# Side-chain choices in a minibinder for a PAS domain protein

The target was a PAS domain-containing protein from a mine drainage metagenome, possibly just one domain of it: MDLQRSFSSSDTHPFSYSQPREERDECRIEPQDPPSLALDERGMIQDCSRSFERLFGFQRRDLVWQHVSRLLPQLTGVDLIQEERLNPFLNYLCHCGHRYEAQNRRGDILSCILSFVRVEFDGKRSIRLIINPLMPGLEP

The starting minibinder had 63 residues: MSKEEYYKEQLIKRYGLSADVEAVYNGKYSWDDPYYIFEDKKTKRYYLALELNGQIILLRIRR

In silico complex, binder last:
Amino acid sequence: MDLQRSFSSSDTHPFSYSQPREERDECRIEPQDPPSLALDERGMIQDCSRSFERLFGFQRRDLVWQHVSRLLPQLTGVDLIQEERLNPFLNYLCHCGHRYEAQNRRGDILSCILSFVRVEFDGKRSIRLIINPLMPGLEP
Amino acid sequence: MSKEEYYKEQLIKRYGLSADVEAVYNGKYSWDDPYYIFEDKKTKRYYLALELNGQIILLRIRR
Repeated sequence: MDLQRSFSSSDTHPFSYSQPREERDECRIEPQDPPSLALDERGMIQDCSRSFERLFGFQRRDLVWQHVSRLLPQLTGVDLIQEERLNPFLNYLCHCGHRYEAQNRRGDILSCILSFVRVEFDGKRSIRLIINPLMPGLEP
Repeated sequence: MSKEEYYKEQLIKRYGLSADVEAVYNGKYSWDDPYYIFEDKKTKRYYLALELNGQIILLRIRR
């Protein structure tokens, strides 16, 4: 339910992002998003964050129209939506700390926790997949 | 303070936004858990704000 633990005023960004690709991007204050994917309800990738591109080595154009299972084989055959809602098993796995193995552009395996959030915006329903990598020595 | 006001403050702090950011939509991503979508009126950028597993999630989204 409402977990007050993360209500801190401290900076909550998951990682230190090295640099935006361009100065224009920096000037628009678009830097500290968590690594994430925007999916349609079938699991097809619609967009990714800059932090996702940096972490996984993909560009947005490499991913759009690809199914998320290309990066996360453990999602193969998993229905993201059940009865017009996010599959509750996905939330259960996140709560249990289930670890997924994501593949970067080179094919290396990155261990991560996945959080799925179904939202509606501008008349369209989508799923935001937030990726929390499990890296040794992660410090603020 | 309301969750909406709290998220607005966090967005301004995290993304350096002006006070011209306003919630333009809200909904629930589960039975009781709200999410908010904010618009920065200066840039016409949109941001998603919610709490998930005790963690505040703020991220830019595109239309």

The site covered a target sheet, including Val117, Val119 and Phe121, and neighbouring loops around Asp33 and Arg85. All structures and binding outcomes here were predicted, not measured. Each mutant was made from the current lead, initially the starting design, and compared with it. Every swap was in the binder.

## The sheet face and the Asp33 loop

The first mutant combined Tyr6Glu, at a helix position with no steady contact, and Tyr46Lys, at a strand position resting on target Phe121. It ranked far lower. Lys46 still reached Phe121, but the binder shifted and lost its contacts with target Asp33 and Asp47. Lysine was probably a poorer partner for the ring.

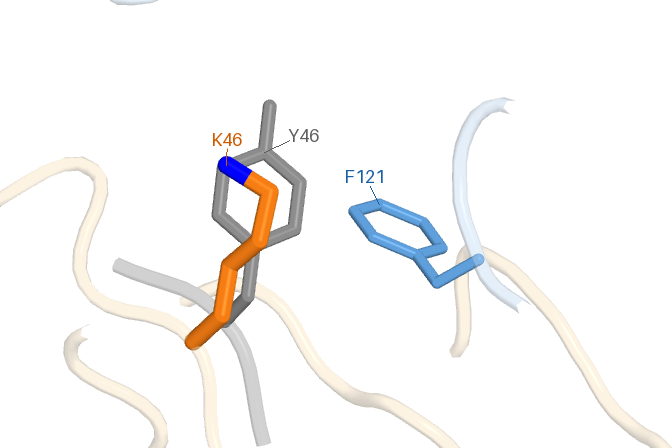
Tyr46Lys beside target Phe121, with the old side chain gray, the new one orange and the target blue. These views use one predicted model apiece and draw its polar contacts as dashes; the text goes by what most predictions agree on, which may be fewer bonds.

Tyr15Arg and Trp31Tyr replaced a helix residue hydrogen-bonded to target Asp33 and a loop residue lying against target Arg85. The pair was predicted to improve binding and became the current lead. In an altered pose, Arg15 formed a salt bridge with Asp33 and leaned on target Gln32, while Tyr31 only grazed Arg85. Charge pairing plausibly helped, though neither swap was tested alone.

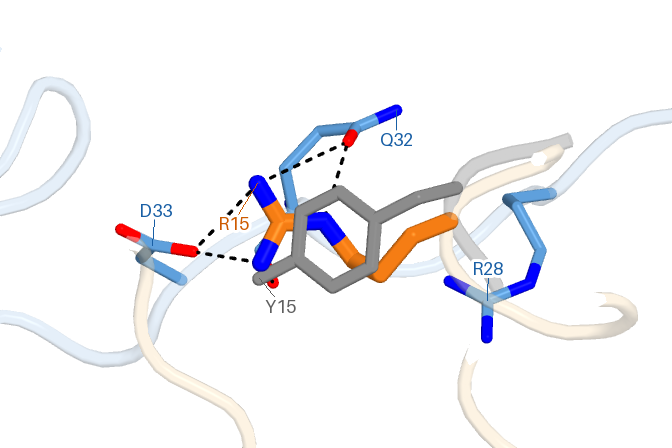
Tyr15Arg near target Arg28, Gln32 and Asp33, with the old binder laid onto the new pose.

Leu48Phe, Glu51Asp and Ile61Leu came next. Leu48 had touched target Val119, Ile61 target Phe121 and Arg128, and Glu51 nothing steadily. The mutant was expected to be a much weaker binder. Phe48 added target Val117, but Leu61 lost Arg128 and binder Tyr35 let go of the sheet, perhaps displaced by the new ring.

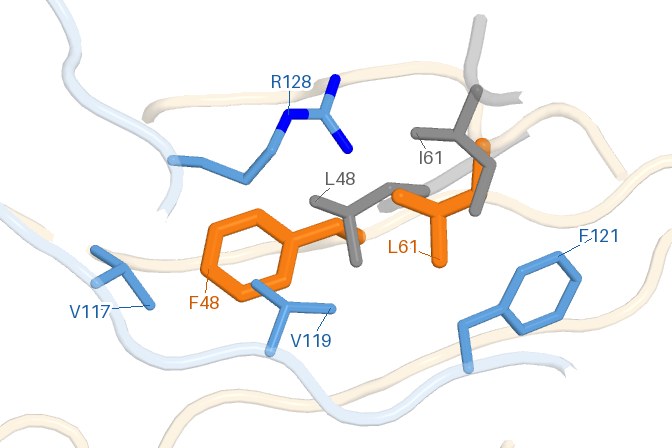
Ile61Leu and Leu48Phe with target Val117, Val119, Phe121 and Arg128.

Arg15Ile removed the partner of target Gln32 and Asp33, Leu52Phe enlarged a residue on target Ser115, and Ile56Ala trimmed one without steady contacts. Together they were expected to reduce affinity sharply. Phe52 added target Cys94, but Ile15 kept only Gln32, and its inability to make polar side-chain bonds may have mattered.

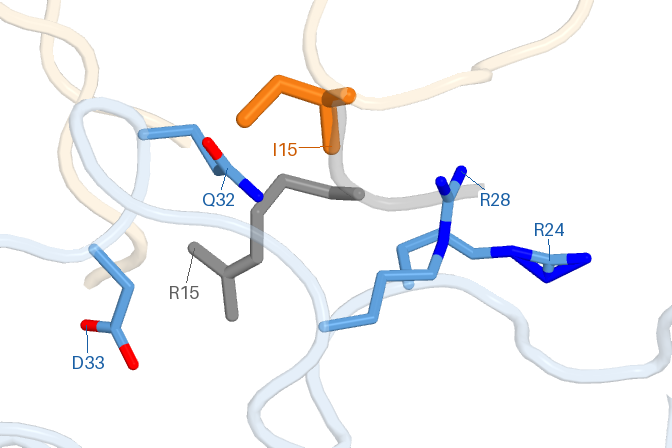
Arg15Ile with target Arg24, Arg28, Gln32 and Asp33.

## The flanking loops and the sheet edge

Ser30Asp changed a loop residue with no steady contact, and Leu58Ile one that brushed target Asp33 and Pro34. This mutant ranked higher and took over as the current lead. The pose moved, Asp30 hydrogen-bonded to target Asn91 and His95, and binder Leu59 settled on target Arg128 and Ile130. Ile58 remained peripheral, so a new polar anchor was the likelier explanation.

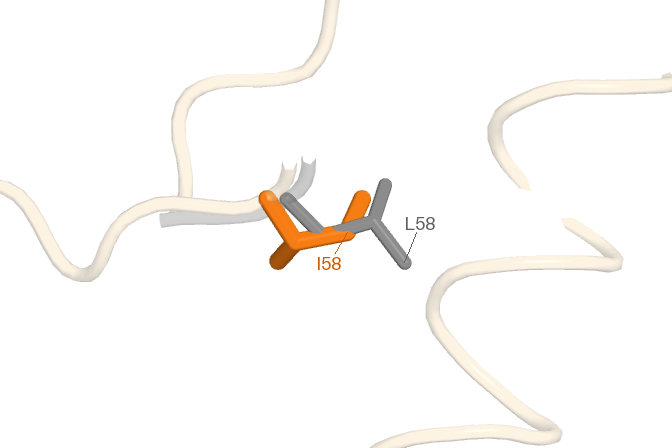
Leu58Ile, with the old binder laid onto the new pose and no target residue close enough to draw.

Arg15Asn and Arg60Asn followed. Arg15 had bonded to target Gln32 and Asp33, while Arg60 touched target Glu30 and bonded through its backbone to Asp33. Predicted affinity was about unchanged, and the current lead stayed. Asn15 kept a hydrogen bond to Gln32 and Asn60 added one to Asp33, possibly offsetting the lost salt bridge.

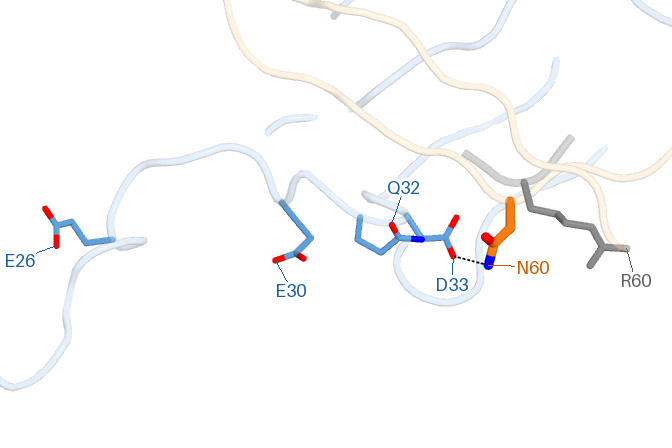
Arg60Asn with target Glu26, Glu30, Gln32 and Asp33.

Arg60Asn was also paired with Tyr35Trp, at a residue that covered target Val119 and hydrogen-bonded to the backbone of target Glu120. The mutant ranked about level and was not kept. Asn60 retained the backbone bond, and Trp35 covered target Val117 and Val119 while bonding to the backbone of target Arg118. Either aromatic hydrogen-bond donor apparently served.

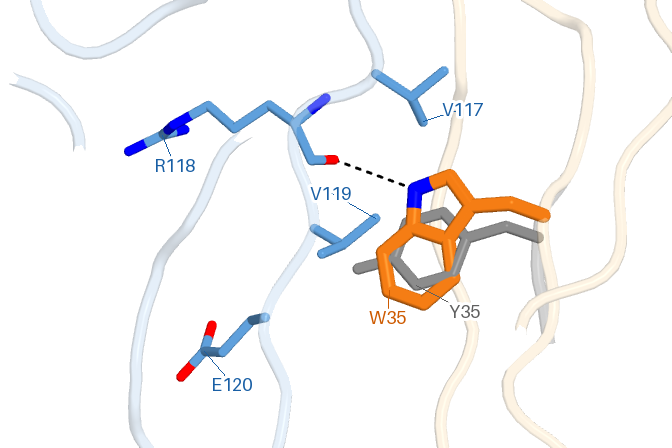
Tyr35Trp with target Val117, Arg118, Val119 and Glu120.

Asp30Leu and Leu50Gln replaced the partner of target Asn91 and His95 and a residue on target Val117. They were predicted to impair binding severely. Leu30 lost both hydrogen bonds and scarcely reached target Arg85, while Gln50 put a polar group against the valine. Each swap plausibly mismatched its surroundings.

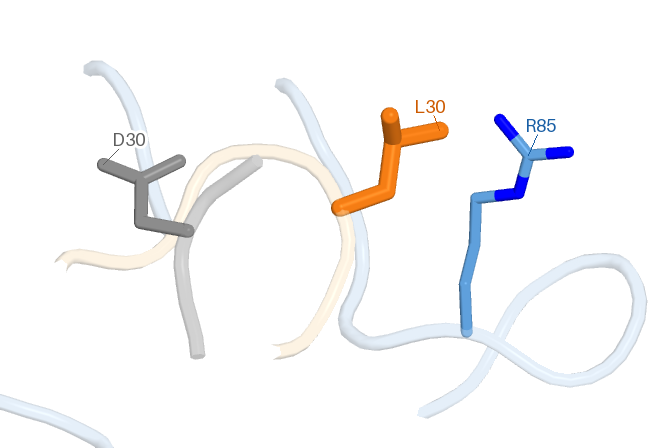
Asp30Leu near target Arg85, with the old binder laid onto the new pose.

Leu52Phe and Leu59Phe enlarged two leucines, the first on target Ser115 and the second among target Asp33, Pro34, Arg128 and Ile130. The mutant ranked much lower. Phe52 moved to target Cys94, Phe59 lost Pro34, and binder Tyr35 came off target Val119. The rings may have been too bulky.

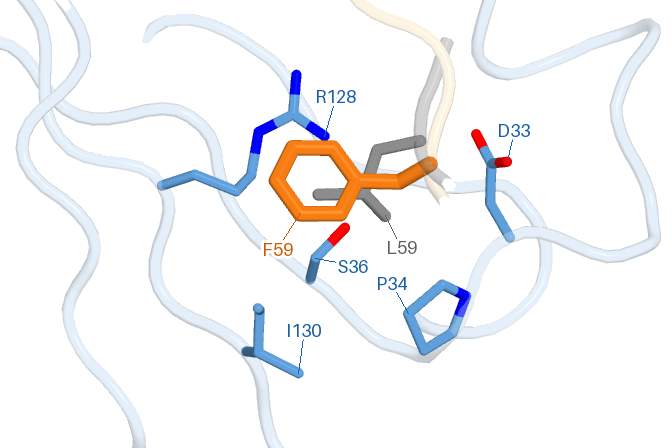
Leu59Phe with target Asp33, Pro34, Ser36, Arg128 and Ile130.

## Around target Glu120, Phe121 and Asp122

Arg45Tyr altered a residue touching target Glu26 and Ile29, and Arg63Tyr one that lay on target Phe121 and formed a salt bridge with target Asp122. These swaps were expected to hurt. Tyr45 made no steady contact and Tyr63 kept only Phe121, suggesting that positive charge suited these acidic surroundings better.

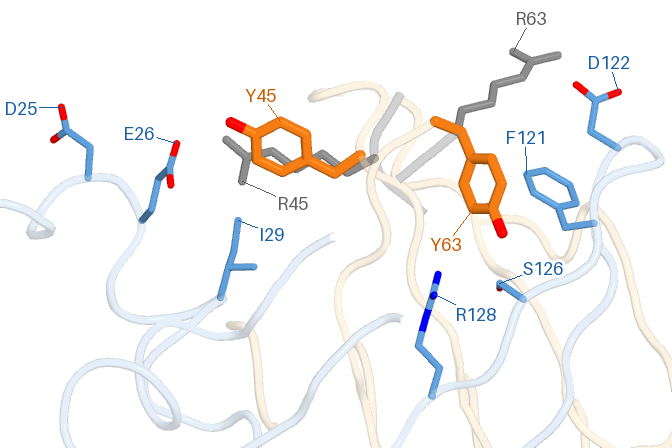
Arg63Tyr and Arg45Tyr with target Glu26, Ile29, Phe121 and Asp122.

Arg14Asn, at a residue whose backbone bonded to target Gln32, accompanied Tyr35Glu, at the ring contacting target Val119 and Glu120. A far weaker binder was predicted. Asn14 preserved the backbone bond, but Glu35 lost both contacts and merely skimmed target Val117 and Arg118. A carboxylate was probably a poor cover for this hydrophobic patch.

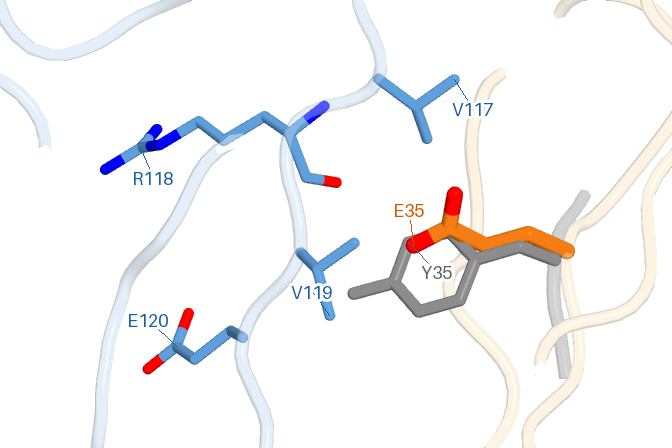
Tyr35Glu with target Val117, Arg118, Val119 and Glu120.

Arg14Tyr, Tyr25Arg and Lys28Val changed residues that respectively bonded to target Gln32, rested on target Glu120 and grazed target Arg118. The mutant ranked lower. Tyr14 lost the backbone bond, Arg25 met Glu120 without a salt bridge, and Val28 stayed marginal. The lost bond may have contributed.

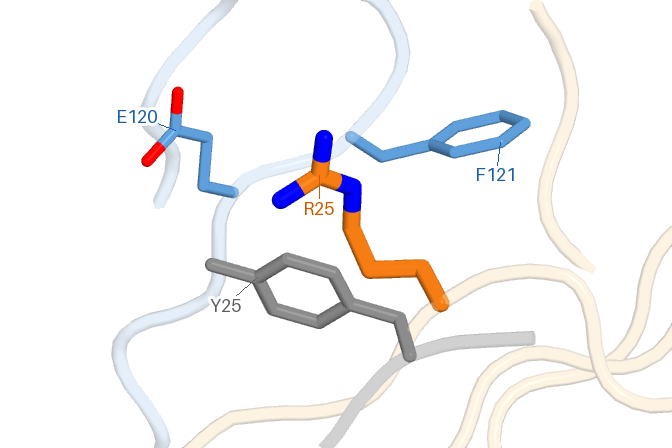
Tyr25Arg with target Glu120 and Phe121.

Tyr25Arg and Tyr35Glu together replaced the tyrosines contacting target Glu120 and Val119. This was expected to reduce affinity greatly. Arg25 gained a hydrogen bond to the Glu120 backbone, but Glu35 again made only glancing contact, and binder Leu48 left Val119. The repeated pattern implicated the missing ring at position 35.

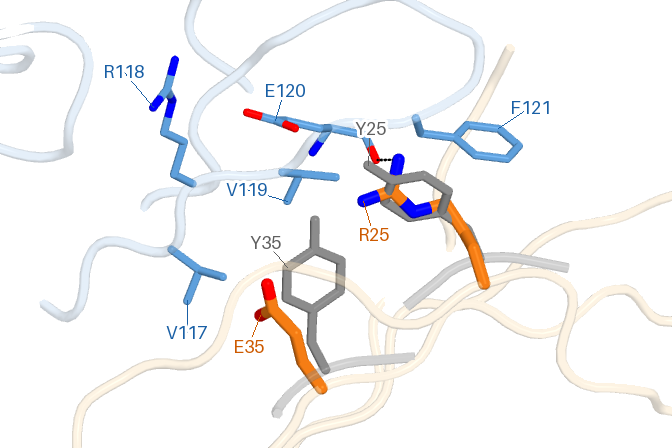
Tyr35Glu and Tyr25Arg with target Val117, Val119, Glu120 and Phe121.

## The Asp33 loop and the hydrophobic strand

Leu59Gln, Arg60Ser and Ile61Leu changed consecutive residues. Leu59 had touched target Asp33, Pro34, Arg128 and Ile130, Arg60 target Glu30 and Asp33, and Ile61 target Phe121. The trio was predicted to impair binding. Ser60 still bonded to Asp33 and Leu61 kept Phe121, but Gln59 traded its packing for a hydrogen bond to target Ser36, probably a poor exchange.

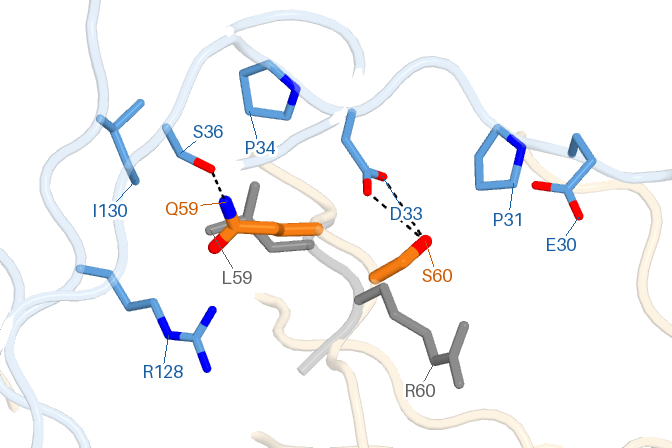
Leu59Gln and Arg60Ser with target Glu30, Asp33, Pro34, Ser36, Arg128 and Ile130.

Arg15His and Tyr29Ile replaced the residue bonded to target Gln32 and Asp33 and the ring on target Val117. The mutant was expected to bind much more weakly. His15 only brushed the loop and Ile29 lost Val117, so both may have lacked the necessary reach or shape.

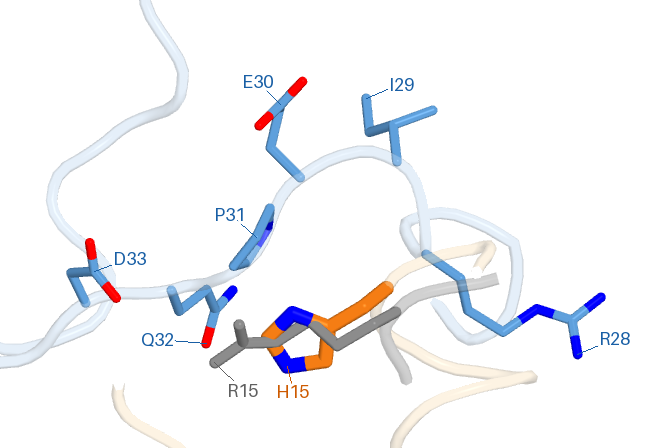
Arg15His with target Arg28, Glu30, Pro31, Gln32 and Asp33.

Arg15Ser and Tyr29Val put smaller side chains at those same contacts with target Gln32, Asp33 and Val117. This mutant fell far down the ranking. The pose shifted, Ser15 touched only target Pro31, and Val29 had no steady partner. Both were probably too short.

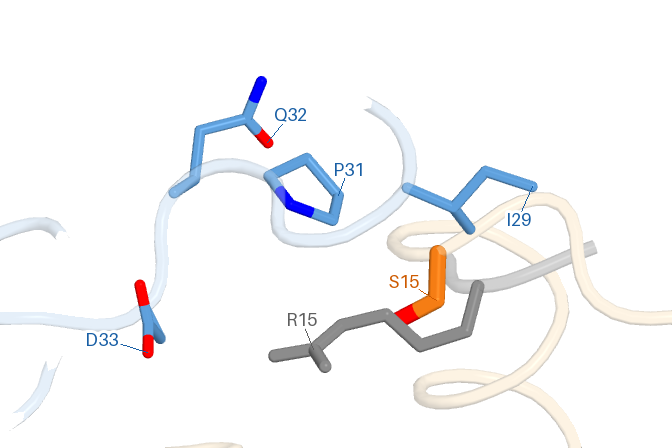
Arg15Ser with target Ile29, Pro31, Gln32 and Asp33.

Arg14His and Arg63Leu replaced the arginine bonded through its backbone to target Gln32 and the one on target Phe121 and Asp122. They were expected to hurt considerably. His14 kept its bond and Leu63 kept Phe121, leaving the lost Asp122 salt bridge as a likely cause.

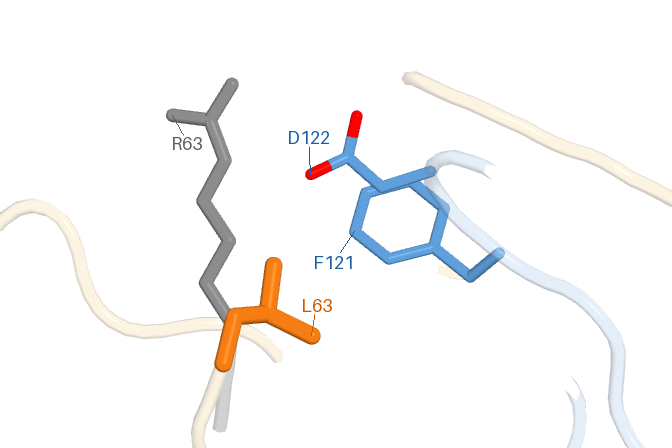
Arg63Leu with target Phe121 and Asp122.

Ile37Leu, Tyr46Lys and Arg63Tyr each altered a residue on target Phe121, with Arg63 also pairing with target Asp122. The mutant ranked far lower. In a shifted pose, only Leu37 of the three still touched Phe121, while Tyr63 hydrogen-bonded to target Arg128. Dismantling this cluster and its salt bridge probably cost the most.

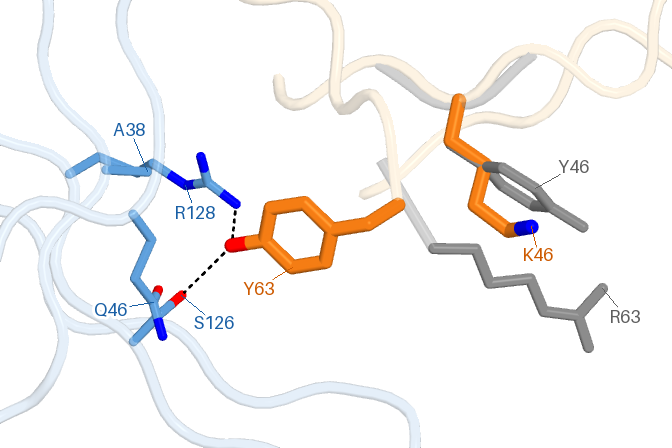
Arg63Tyr and Tyr46Lys near target Ala38, Gln46, Ser126 and Arg128, with the old binder laid onto the new pose.

Ala23Leu and Ile56Val, both at positions without steady contacts, accompanied Tyr29Leu at the ring on target Val117. The combination was expected to enhance affinity and became the current lead. Leu29 kept Val117, unlike isoleucine or valine, perhaps because it branches farther from the backbone. Binder Asp30 left target Asn91 for target Arg85 and Leu86. These contacts did not clearly explain the gain or single out one swap.

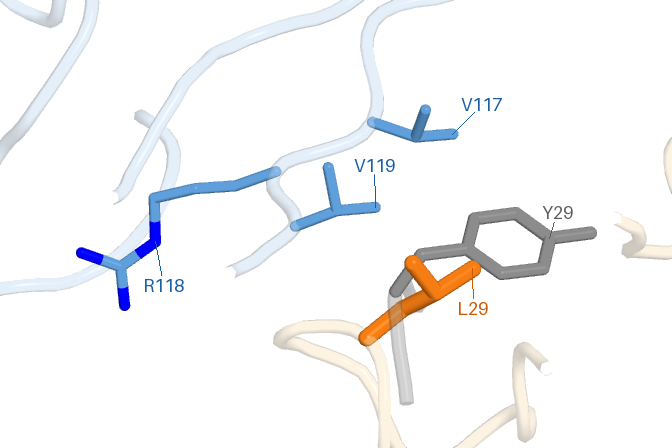
Tyr29Leu with target Val117, Arg118 and Val119.

## The assembled interface

That mutant was the best overall, carrying Tyr15Arg, Ala23Leu, Tyr29Leu, Ser30Asp, Trp31Tyr, Ile56Val and Leu58Ile. It ranked far above the start, and its interface was predicted with confidence.

Its sequence was: MSKEEYYKEQLIKRRGLSADVELVYNGKLDYDDPYYIFEDKKTKRYYLALELNGQVIILRIRR

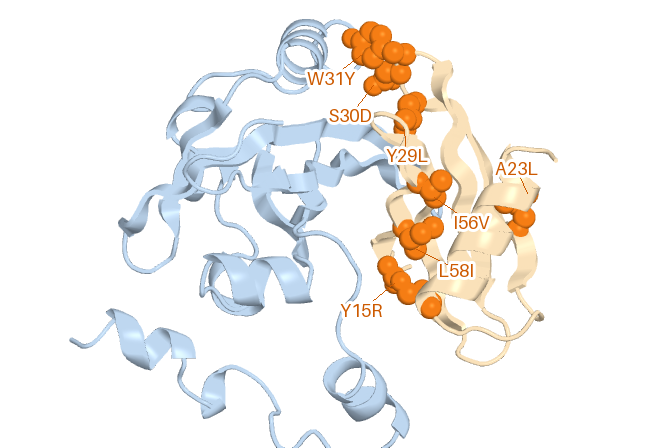
The final complex, with the target pale blue, the binder pale orange and side chains that differ from the start as orange spheres.

The predictions favored hydrophobic cover for the target's sheet: binder Leu29 on Val117, Leu48 and an aromatic hydrogen-bond donor at 35 on Val119, and Ile37, Tyr46 and Ile61 around Phe121. Leucine at binder position 59 suited target Pro34, Arg128 and Ile130.

Around that core, they favored polar partners. Binder Arg15 paired with target Asp33, although asparagine was tolerated alongside Arg60Asn. Binder Arg60 and Arg62 met target Glu26, Arg62 also met target Asp47, and Arg63 met target Asp122. Binder Asp30 paired with target Arg118 and, like Tyr31, bonded to the backbone of target Leu86.

The changes to avoid, all judged from combined swaps, were charged residues at binder positions 35 and 46, phenylalanine at 48, 52 or 59, glutamine at 50 or 59, isoleucine or valine at 29, and leucine at 30. The predictions also disfavored losing the polar bonds from position 15 or the positive charge at 63.